Sequence changes in a nanobody modelled against a bacterial PIN domain-containing protein

The target is a PIN domain-containing protein from Bacteria, possibly one domain of a longer chain.
Target sequence: MRLVTEVVIDASALLAFLKGEERALNELEEILPKALISSVNFCEVATILGGLGMPKEIIEEVVEETVGKIVSFDDSQALIAADLRHLTKPYGLSLGDRACLALGLTYKLPVYTADKIWKKIDIDIPIELIR
Starting nanobody (VHH) sequence: QVQLVESGGGLVRPGGSLRLSCAASGSDLFFVFTGWYRQAPGKQRELVARISAVGSTRYADSVKGRFTISRDNAKNAVYLQMNSLKPEDTAVYYCNAIAISSTVEEYWGQGTQVTVSS

Modelled complex:
């Protein structure tokens, strides 16, 4: 048995789950304890939850007790994210989206997202849509 | 209108066991956290146990090893198995849940009394 991280998720996928959207619940419940999220995407999730009135301490606990690990965005990932601009600019992906993909490339893990446009990106890791 | 309804409280001798249940009524909300708090007379409400939607748990130090929280997502219910009960566990036990929709919503039950005494 191996307790290892098996996927990466973006902010959209995590928010869909936390809000109880049926597709996210069905697809992510078993996956989230084994998921990585970039600290950049954690920032995006925390921004949304804070805007909805959730106290900062609770935001951190909700995310830490839902996903397997929050991973710091470092210099190596930043260079990978920079290199991704050519592939992602036609589809309007943000820096945060590229940080998510950079994490997936770093660990060679599939990336889960709620945004259909990501399936159009020609990238060397699987992109899974929440259905 | 969502209501959390606790059951399973009562009077038990020291060393005994009780199982508390909490179910949501009135709506089929998804909760990111569900848990149990307790309040003894003259004391502040304190966390006893909490479980996330994916099964991650947290316990107060005073109950670790004696209490177990569990969640049934299909029934939208949460349970607290309380073993090796002590007089110090005497309190009103409150179910708590957090949901996220257009706002963050926190729900509390009315409470169920647990009394541990000879």
């Amino acid at each position: 048995m191996r307790l290892v991280t098996e996927v990466v998720i973006d902010a959209s996928a995590l928010l869909a789950f936390l809000k109880g959207e049926e597709r996210a619940l069905n697809e992510l419940e078993e996956i989230l304890p084994k998921a990585l999220i970039s600290s950049v995407n954690f920032c995006e999730v925390a921004t949304i939850l804070g805007g909805l009135g959730m106290p900062k301490e609770i935001i951190e606990e909700v995310v830490e007790e839902t996903v397997g690990k929050i991973v710091s965005f470092d210099d190596s990932q930043a260079l990978i994210a920079a290199d991704l601009r050519h592939l992602t600019k036609p589809y309007g992906l943000s820096l945060g989206d590229r940080a998510c993909l950079a994490l997936g490339l770093t660990y060679k893990l599939p990336v889960y997202t709620a945004d259909k446009i990501w399936k159009k990106i020609d990238i060397d890791i699987p992109i899974e849509l929440i259905r | 209108q969502v209501q959390l309804v606790e059951s399973g409280g009562g009077l038990v001798r020291p060393g005994g066991s009780l199982r508390l249940s909490c179910a949501a009524s009135g709506s089929d909300l998804f909760f990111v956290f569900t848990g149990w708090y307790r309040q003894a007379p003259g004391k502040q409400r304190e966390l006893v146990a909490r479980i996330s939607a994916v099964g991650s748990t947290r316990y107060a130090d005073s109950v670790k090893g004696r209490f177990t929280i569990s969640r049934d997502n299909a029934k939208n219910a949460v349970y607290l198995q309380m073993n090796s009960l002590k007089p110090e566990d005497t309190a009103v036990y409150y179910c708590n849940a957090i949901a996220i929709s257009s706002t963050v919503e926190e729900y509390w039950g009315q409470g169920t009394q647990v009394t541990v005494s000879s």
Both the complexes and the binding outcomes described here are computed, so an experiment might order these variants differently.

The starting design is the first parent, and V32R/I100W/V104F changes one CDR1 residue and two CDR3 residues. This variant is much less likely to bind, by the model, and the parent stays. In the parent, the binder's Val32 packs against target Leu18, Ile100 sits among Leu18, Lys19, Leu49 and Met54, and Val104 pairs backbone to backbone with Leu52. Arg32 makes only marginal contact with Phe17 and Leu25. Trp100 and Phe104 keep many contacts, but the binder's Phe30 loses Phe17 and Leu18. A likely reason is that a charged arginine suits this greasy patch poorly, though the three mutations cannot be separated.

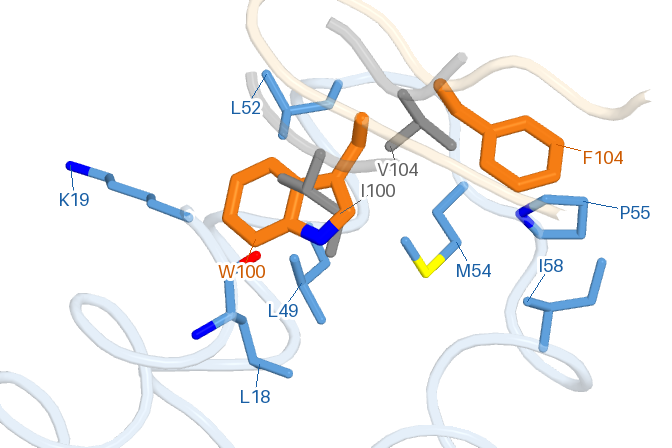
Close-up of I100W and V104F, with the old side chains in gray, the new ones in orange and target residues including Leu18, Leu49, Leu52 and Met54 in blue. Dashes in these pictures mark polar contacts in a single prediction; the discussion ignores those that don't recur across predictions.

F30R/S52L/V54K acts on CDR1 and CDR2 of the same parent. It is expected to be a weaker binder, and is not carried forward. Phe30 packs on target Phe17, Leu18, Gly20 and Leu25; Arg30 keeps only Leu25. Ser52 gives up its hydrogen bond to the backbone of Glu65 when it becomes leucine, which packs on Glu61, Val62 and Glu65 instead. Val54 leaves Phe17, Leu32, Pro33 and Thr66, while Lys54 gains a salt bridge with Glu29. The new charge pairing probably does not repay the lost hydrophobic contact.

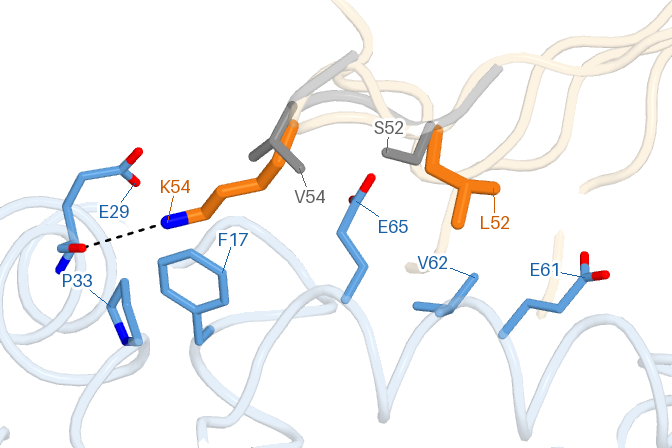
Close-up of V54K and S52L, the old binder laid onto the new pose, with target residues including Glu29, Pro33, Glu61 and Glu65.

F33N/A53K places a polar residue in CDR1 and a charged one in CDR2. By the model, the variant is less likely to bind, so the starting design remains the parent. Phe33 packs on target Glu61, Val62 and Glu65, whereas Asn33 is left with a hydrogen bond to Glu65. Lys53 still packs on Phe17, as Ala53 does. The smaller, more polar Asn33 probably gives up useful contact with Val62, but the share of each mutation is unknown.

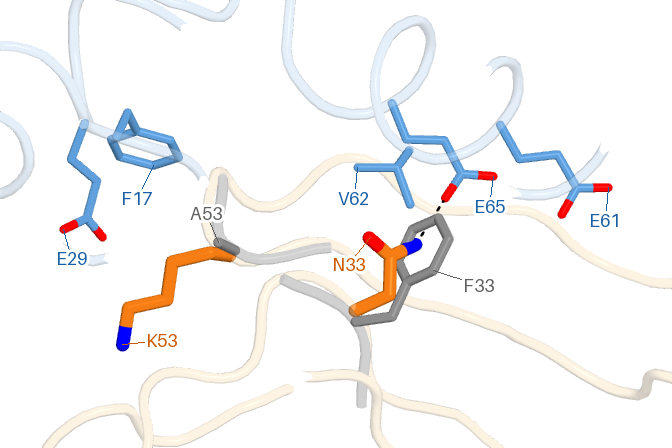
Close-up of F33N and A53K, with target residues Phe17, Glu29, Glu61, Val62 and Glu65.

R50N/I100S/S101G changes one CDR2 residue and two neighbours in CDR3. The prediction is a much weaker binder, and the parent is kept. The binder's Arg50 forms salt bridges with target Glu61 and Glu65, Ile100 fills the hydrophobic area around Leu18, Leu49 and Met54, and Ser101 has only slight contact with Lys19 and Leu52. The model does not settle on a reliable way for this variant to bind, so there are no new contacts to interpret. Losing a positive charge and a greasy side chain together is a plausible cause.

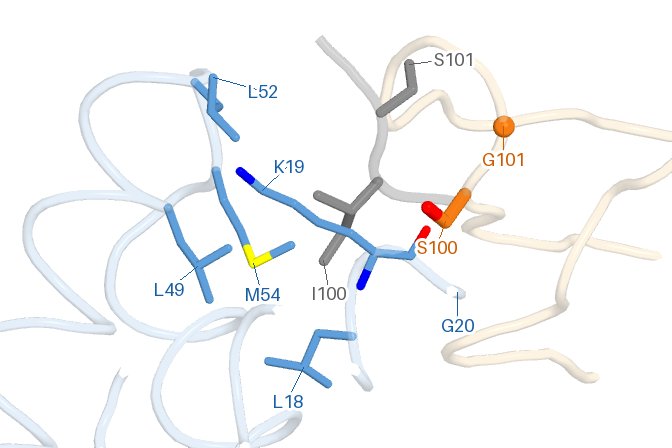
Close-up of I100S and S101G, the variant laid onto the earlier design's pose, with target residues including Leu18, Lys19, Leu49 and Met54.

F30M/R50H/V104A touches all three CDRs. It is expected to bind less strongly than the parent, which stays in place. Met30 reaches the same four target residues as Phe30: Phe17, Leu18, Gly20 and Leu25. His50 loses both salt bridges and only grazes Glu61. Ala104 keeps the backbone pairing with Leu52 and the packing on Met54, but not the side-chain packing on Leu52. The weaker charge pairing at position 50 may matter most, though nothing here isolates it.

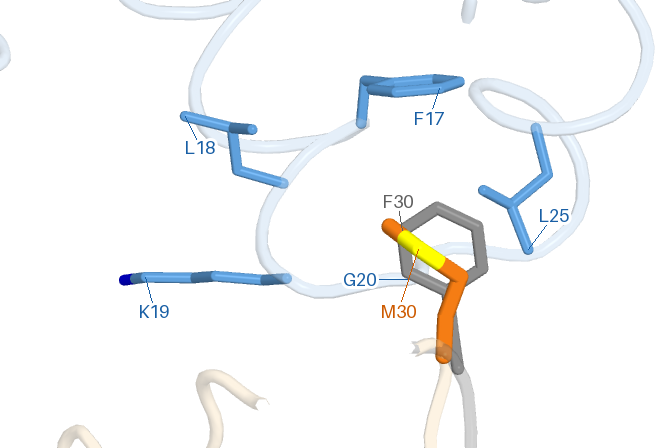
Close-up of F30M, with target residues Phe17, Leu18, Lys19, Gly20 and Leu25.

F30M/F33R/R50Y removes an arginine from CDR2 and introduces one in CDR1. This variant, too, is less likely to bind, by the model, and the starting design is still the parent. Arg33 forms a salt bridge with target Glu61 in place of Phe33's packing, while Tyr50 packs on Glu65 without any salt bridge. Met30 retains Leu18, Gly20 and Leu25 but not Phe17. It appears that moving the positive charge from position 50 to position 33 does not preserve what the original pair provides.

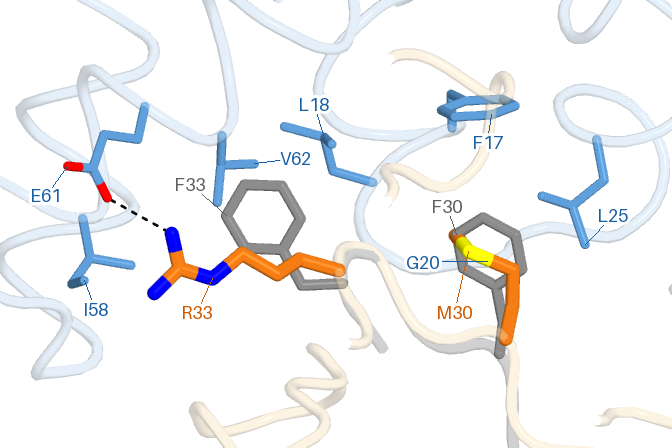
Close-up of F30M and F33R, with target residues including Phe17, Leu18, Glu61 and Val62.

S102E is a single CDR3 mutation. The variant is expected to bind about as well as the parent, which is retained. Both Ser102 and Glu102 come no closer than the fringe of target Leu52. With so little contact before or after, the added negative charge probably has little to act on.

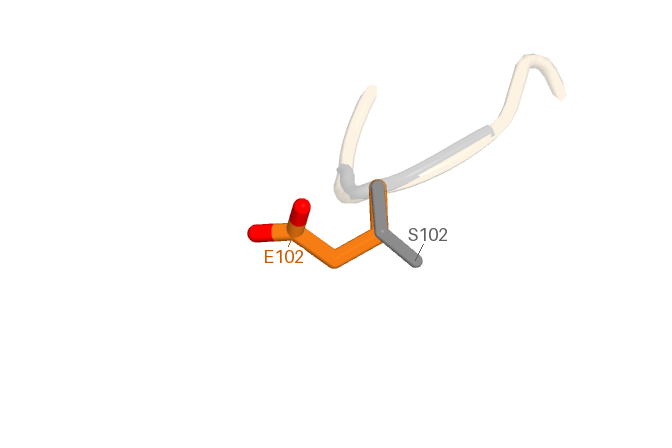
Close-up of S102E, where no target residue is close enough to be drawn.

F30H is a single CDR1 mutation. It is expected to be a stronger binder and becomes the new parent. Phe30 packs on target Phe17, Leu18, Gly20 and Leu25. His30 holds Phe17, Gly20 and Leu25 and adds a hydrogen bond to the backbone of Phe17. Elsewhere, the binder's Arg71 gains a salt bridge with Glu29, and Thr103 a hydrogen bond to the backbone of Leu52. Histidine is aromatic but also polar, which probably lets it combine packing with hydrogen bonding here.

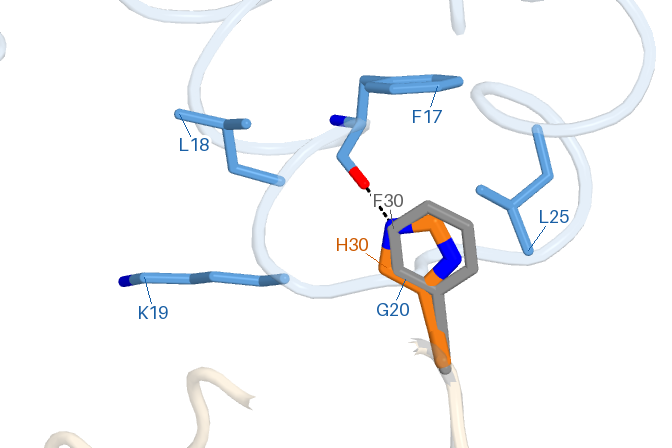
Close-up of F30H, with target residues Phe17, Leu18, Lys19, Gly20 and Leu25.

I100Q is a single CDR3 mutation on the His30 parent. The variant is less likely to bind, by the model, and is dropped. Ile100 packs on target Leu18, Leu49 and Met54; Gln100 touches Leu49, Leu52 and Met54 but loses Leu18. The hydrogen bond from Thr103 to the backbone of Leu52 also disappears. A polar amide is probably a poor match for a pocket lined with leucines and a methionine.

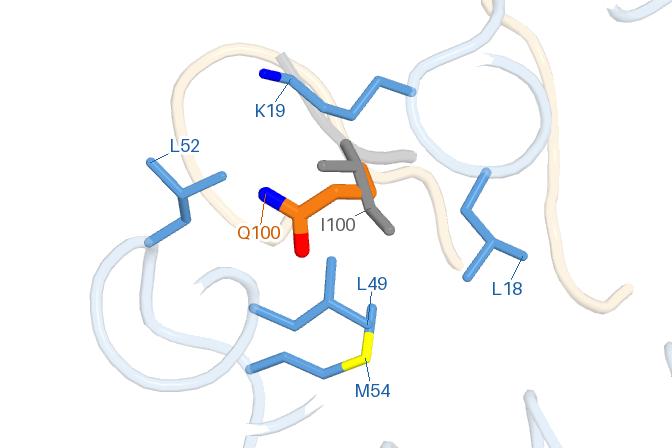
Close-up of I100Q, with target residues Leu18, Lys19, Leu49, Leu52 and Met54.

V54F/I100K enlarges a CDR2 side chain and puts a charge in CDR3. A much weaker binder is predicted, and the His30 design remains the parent. Val54 packs on target Phe17, Glu29, Leu32, Pro33 and Thr66, and Ile100 on Leu18, Leu49 and Met54. The variant has no dependable modelled pose, so its contacts cannot be compared. A lysine charge among hydrophobic residues is a likely problem, but the larger Phe54 may contribute as well.

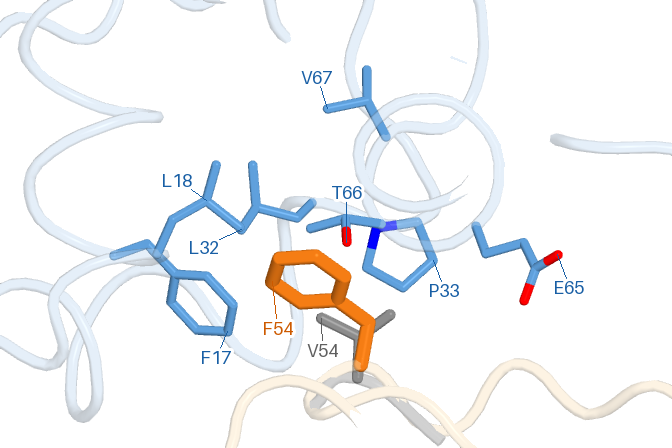
Close-up of V54F, the variant laid onto the earlier design's pose, with target residues including Phe17, Leu32, Pro33 and Thr66.

S56G/V104T trims a CDR2 side chain and makes a CDR3 one more polar. It is predicted to bind much as the parent does, so the parent is unchanged. Gly56 all but loses the packing of Ser56 on target Glu65. Thr104 keeps the backbone pairing with Leu52 and the packing on Met54, and its side chain adds a hydrogen bond to the backbone of Leu52 and Met54. Valine and threonine are similar in size, which probably helps the swap fit.

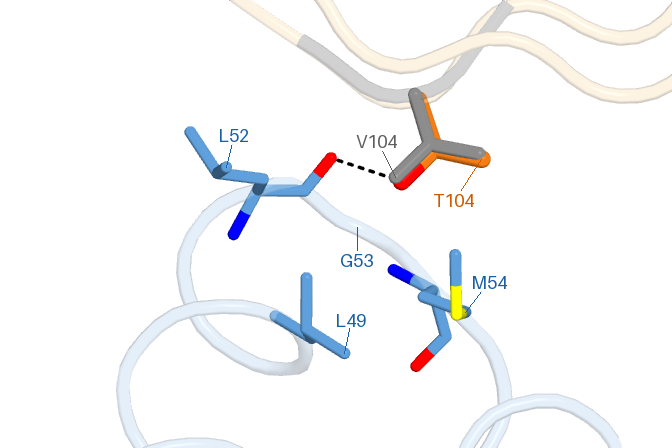
Close-up of V104T, with target residues Leu49, Leu52, Gly53 and Met54.

F33L/T57A exchanges one hydrophobic residue for another in CDR1 and shortens a CDR2 side chain. The variant is more likely to bind, by the model, and is the new parent. Leu33 still packs on target Glu61 and Val62, though no longer on Glu65. Thr57 has no steady contact, and Ala57 only brushes Glu65. Nearby, the binder's Arg58 gains a salt bridge with Glu64, while Arg50 loses its bridge to Glu65 and keeps Glu61. Leucine's smaller size may suit the site, but the gain belongs to the pair.

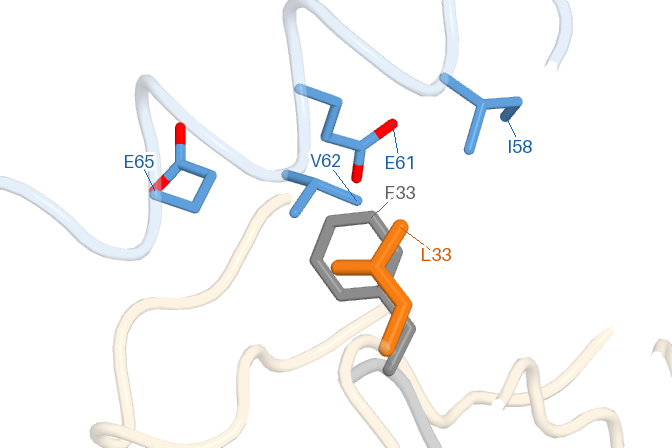
Close-up of F33L, with target residues Ile58, Glu61, Val62 and Glu65.

S52R is a single CDR2 mutation on the parent that now carries His30, Leu33 and Ala57. It is expected to be a far weaker binder, and is set aside. Arg52 keeps Ser52's hydrogen bond to the backbone of target Glu65 and its packing there, and even adds a salt bridge with Glu65. Yet His30 loses its packing on Phe17 and Leu18, and Ser56 its hydrogen bond to Glu65. The bulk of arginine may disturb these neighbours, but the contacts do not fully explain so large a drop.

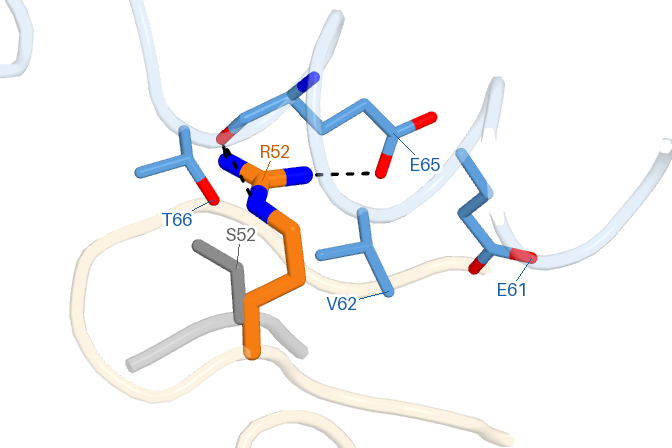
Close-up of S52R, with target residues Glu61, Val62, Glu65 and Thr66.

S56G/I100V/V104T brings the earlier glycine and threonine changes together with a slimmer aliphatic residue in CDR3. This is expected to be a stronger binder, and it takes over as the parent. Val100 packs on target Leu18, Leu49 and Met54, as Ile100 does, and also on Leu52. Thr104 again hydrogen-bonds to the backbone of Leu52 and Met54, while Gly56 gives up Ser56's contacts with Glu65. Because S56G/V104T makes little difference in the earlier parent, I100V may be what helps, but that parent has Phe33 and Thr57, so the comparison is not clean.

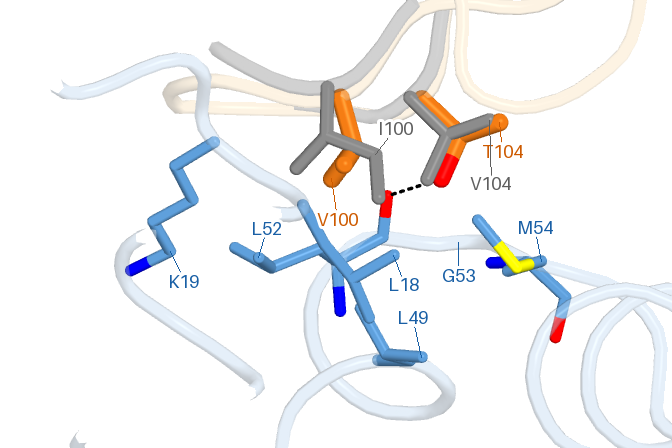
Close-up of I100V and V104T, with target residues including Leu18, Leu49, Leu52 and Met54.

L33A/R50S/T104Y alters each of the three CDRs. The variant is less likely to bind, by the model, and the parent holds. Ala33 has only slight contact with target Val62, where Leu33 packs on both Glu61 and Val62. Ser50 swaps the salt bridge with Glu61 for a hydrogen bond to Glu65. Tyr104 packs on Gly53, Met54 and Pro55 but loses the side-chain hydrogen bonds of Thr104. Less hydrophobic contact and less positive charge probably both count, in unknown proportion.

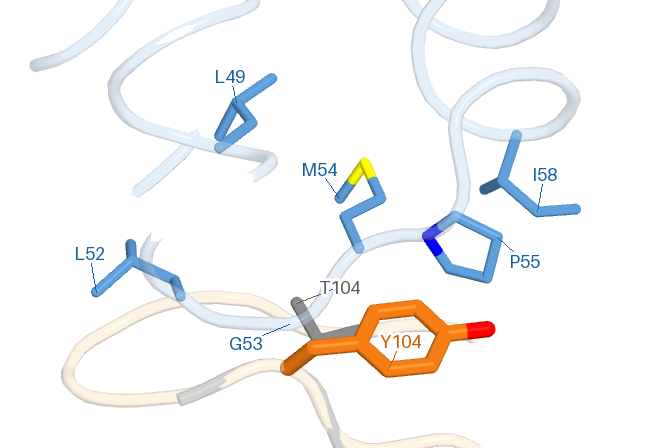
Close-up of T104Y, with target residues including Leu52, Gly53, Met54 and Pro55.

A57P/V100W introduces a proline in CDR2 and a large aromatic residue in CDR3. It is expected to be a weaker binder than the parent, which is kept. Pro57, like Ala57, barely meets target Glu65. Trp100 touches more than Val100 does, adding Leu15, Lys19 and Ile48 to Leu18, Leu49, Leu52 and Met54. More contact does not bring a better prediction here; tryptophan's size may carry a cost, though proline's rigidity could also be responsible.

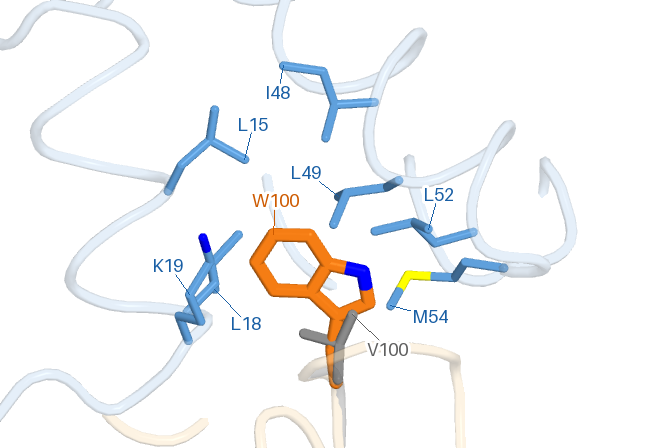
Close-up of V100W, with target residues including Leu15, Leu18, Ile48, Leu49 and Met54.

S101Q is a single CDR3 mutation. The model expects binding on a par with the parent, and the parent is not replaced. Ser101 sits at the margin of target Lys19 and Leu52, while Gln101 forms a hydrogen bond to the backbone of Lys19. This extra bond probably adds little at the edge of the interface.

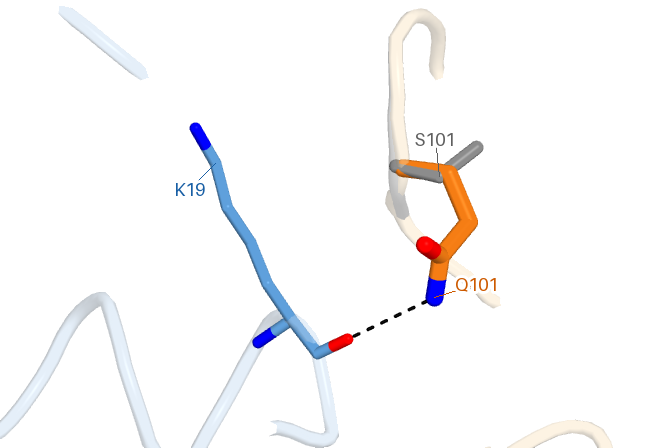
Close-up of S101Q, with target residue Lys19.

D28T/S101T/T104V combines a CDR1 mutation with two in CDR3. It is predicted to be neither clearly stronger nor clearly weaker, and the parent stays. Neither Asp28 nor Thr28 has a steady target contact, and Thr101 stays as marginal as Ser101. Val104 packs on target Leu52 and Met54 but lacks Thr104's hydrogen bonds, and the binder's Arg58 loses its salt bridge with Glu61. The contacts alone would suggest a weaker binder, so they do not explain the even result.

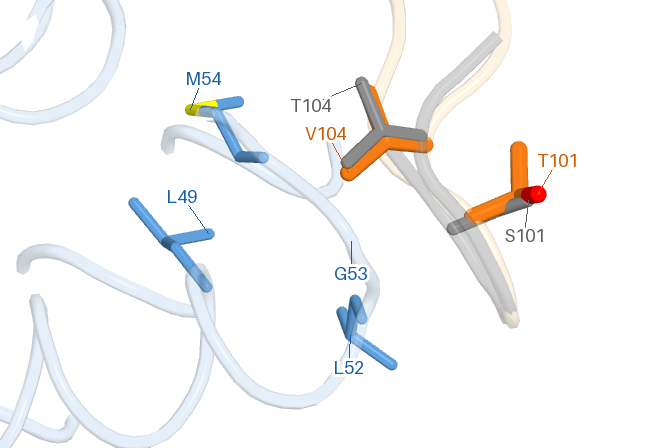
Close-up of T104V and S101T, with target residues Leu49, Leu52, Gly53 and Met54.

The best design overall is therefore the S56G/I100V/V104T variant, which also carries F30H, F33L and T57A. By the model, it is much more likely to bind than the starting design.
Final nanobody sequence: QVQLVESGGGLVRPGGSLRLSCAASGSDLHFVLTGWYRQAPGKQRELVARISAVGGARYADSVKGRFTISRDNAKNAVYLQMNSLKPEDTAVYYCNAIAVSSTTEEYWGQGTQVTVSS

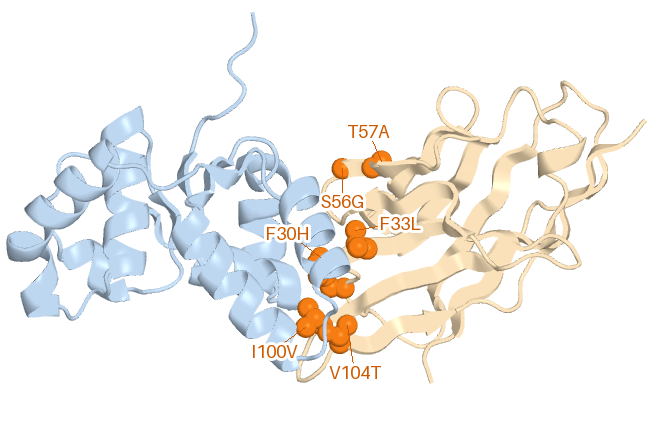
The whole final complex, with the target in pale blue, the binder in pale orange and the side chains that differ from the start as orange spheres.

The predictions favor a binder that matches two kinds of surface on this target. One is hydrophobic, formed by Phe17, Leu18 and Leu25 and by Leu49, Leu52 and Met54. The other is acidic, a helix bearing Glu61, Glu64 and Glu65.

On the hydrophobic side, position 100 seems to want a compact aliphatic residue. Valine is part of the best design and isoleucine serves its parents, while glutamine alone weakens the prediction. Serine, lysine and tryptophan appear only in weaker combinations. Position 30 favors histidine, which packs and hydrogen-bonds; methionine and arginine occur there only in weaker combinations. Position 54 is best left as valine, since the variants with lysine or phenylalanine do worse, though never as single mutations. At position 104, valine and threonine both look acceptable, whereas alanine, phenylalanine and tyrosine all come in weaker combinations.

Facing the acidic helix, Arg50 is worth keeping: every variant that replaces it is predicted to be weaker, always alongside other mutations. Arg58 makes salt bridges with all three glutamates in the final model, but no variant changes it. Position 33, beside Val62, favors leucine, with the caution that it arrives together with T57A; asparagine, arginine and alanine feature only in weaker variants. Position 52 favors a small serine that hydrogen-bonds to the backbone of Glu65. Arginine there is strongly disfavored despite its added salt bridge, so extra positive charge near the glutamates is not automatically useful.

Positions 101 and 102 lie at the edge, where the changes S101Q and S102E make little difference. The things to avoid are polar or charged residues in the leucine and methionine pocket, the loss of Arg50, and bulk added merely to gain contacts.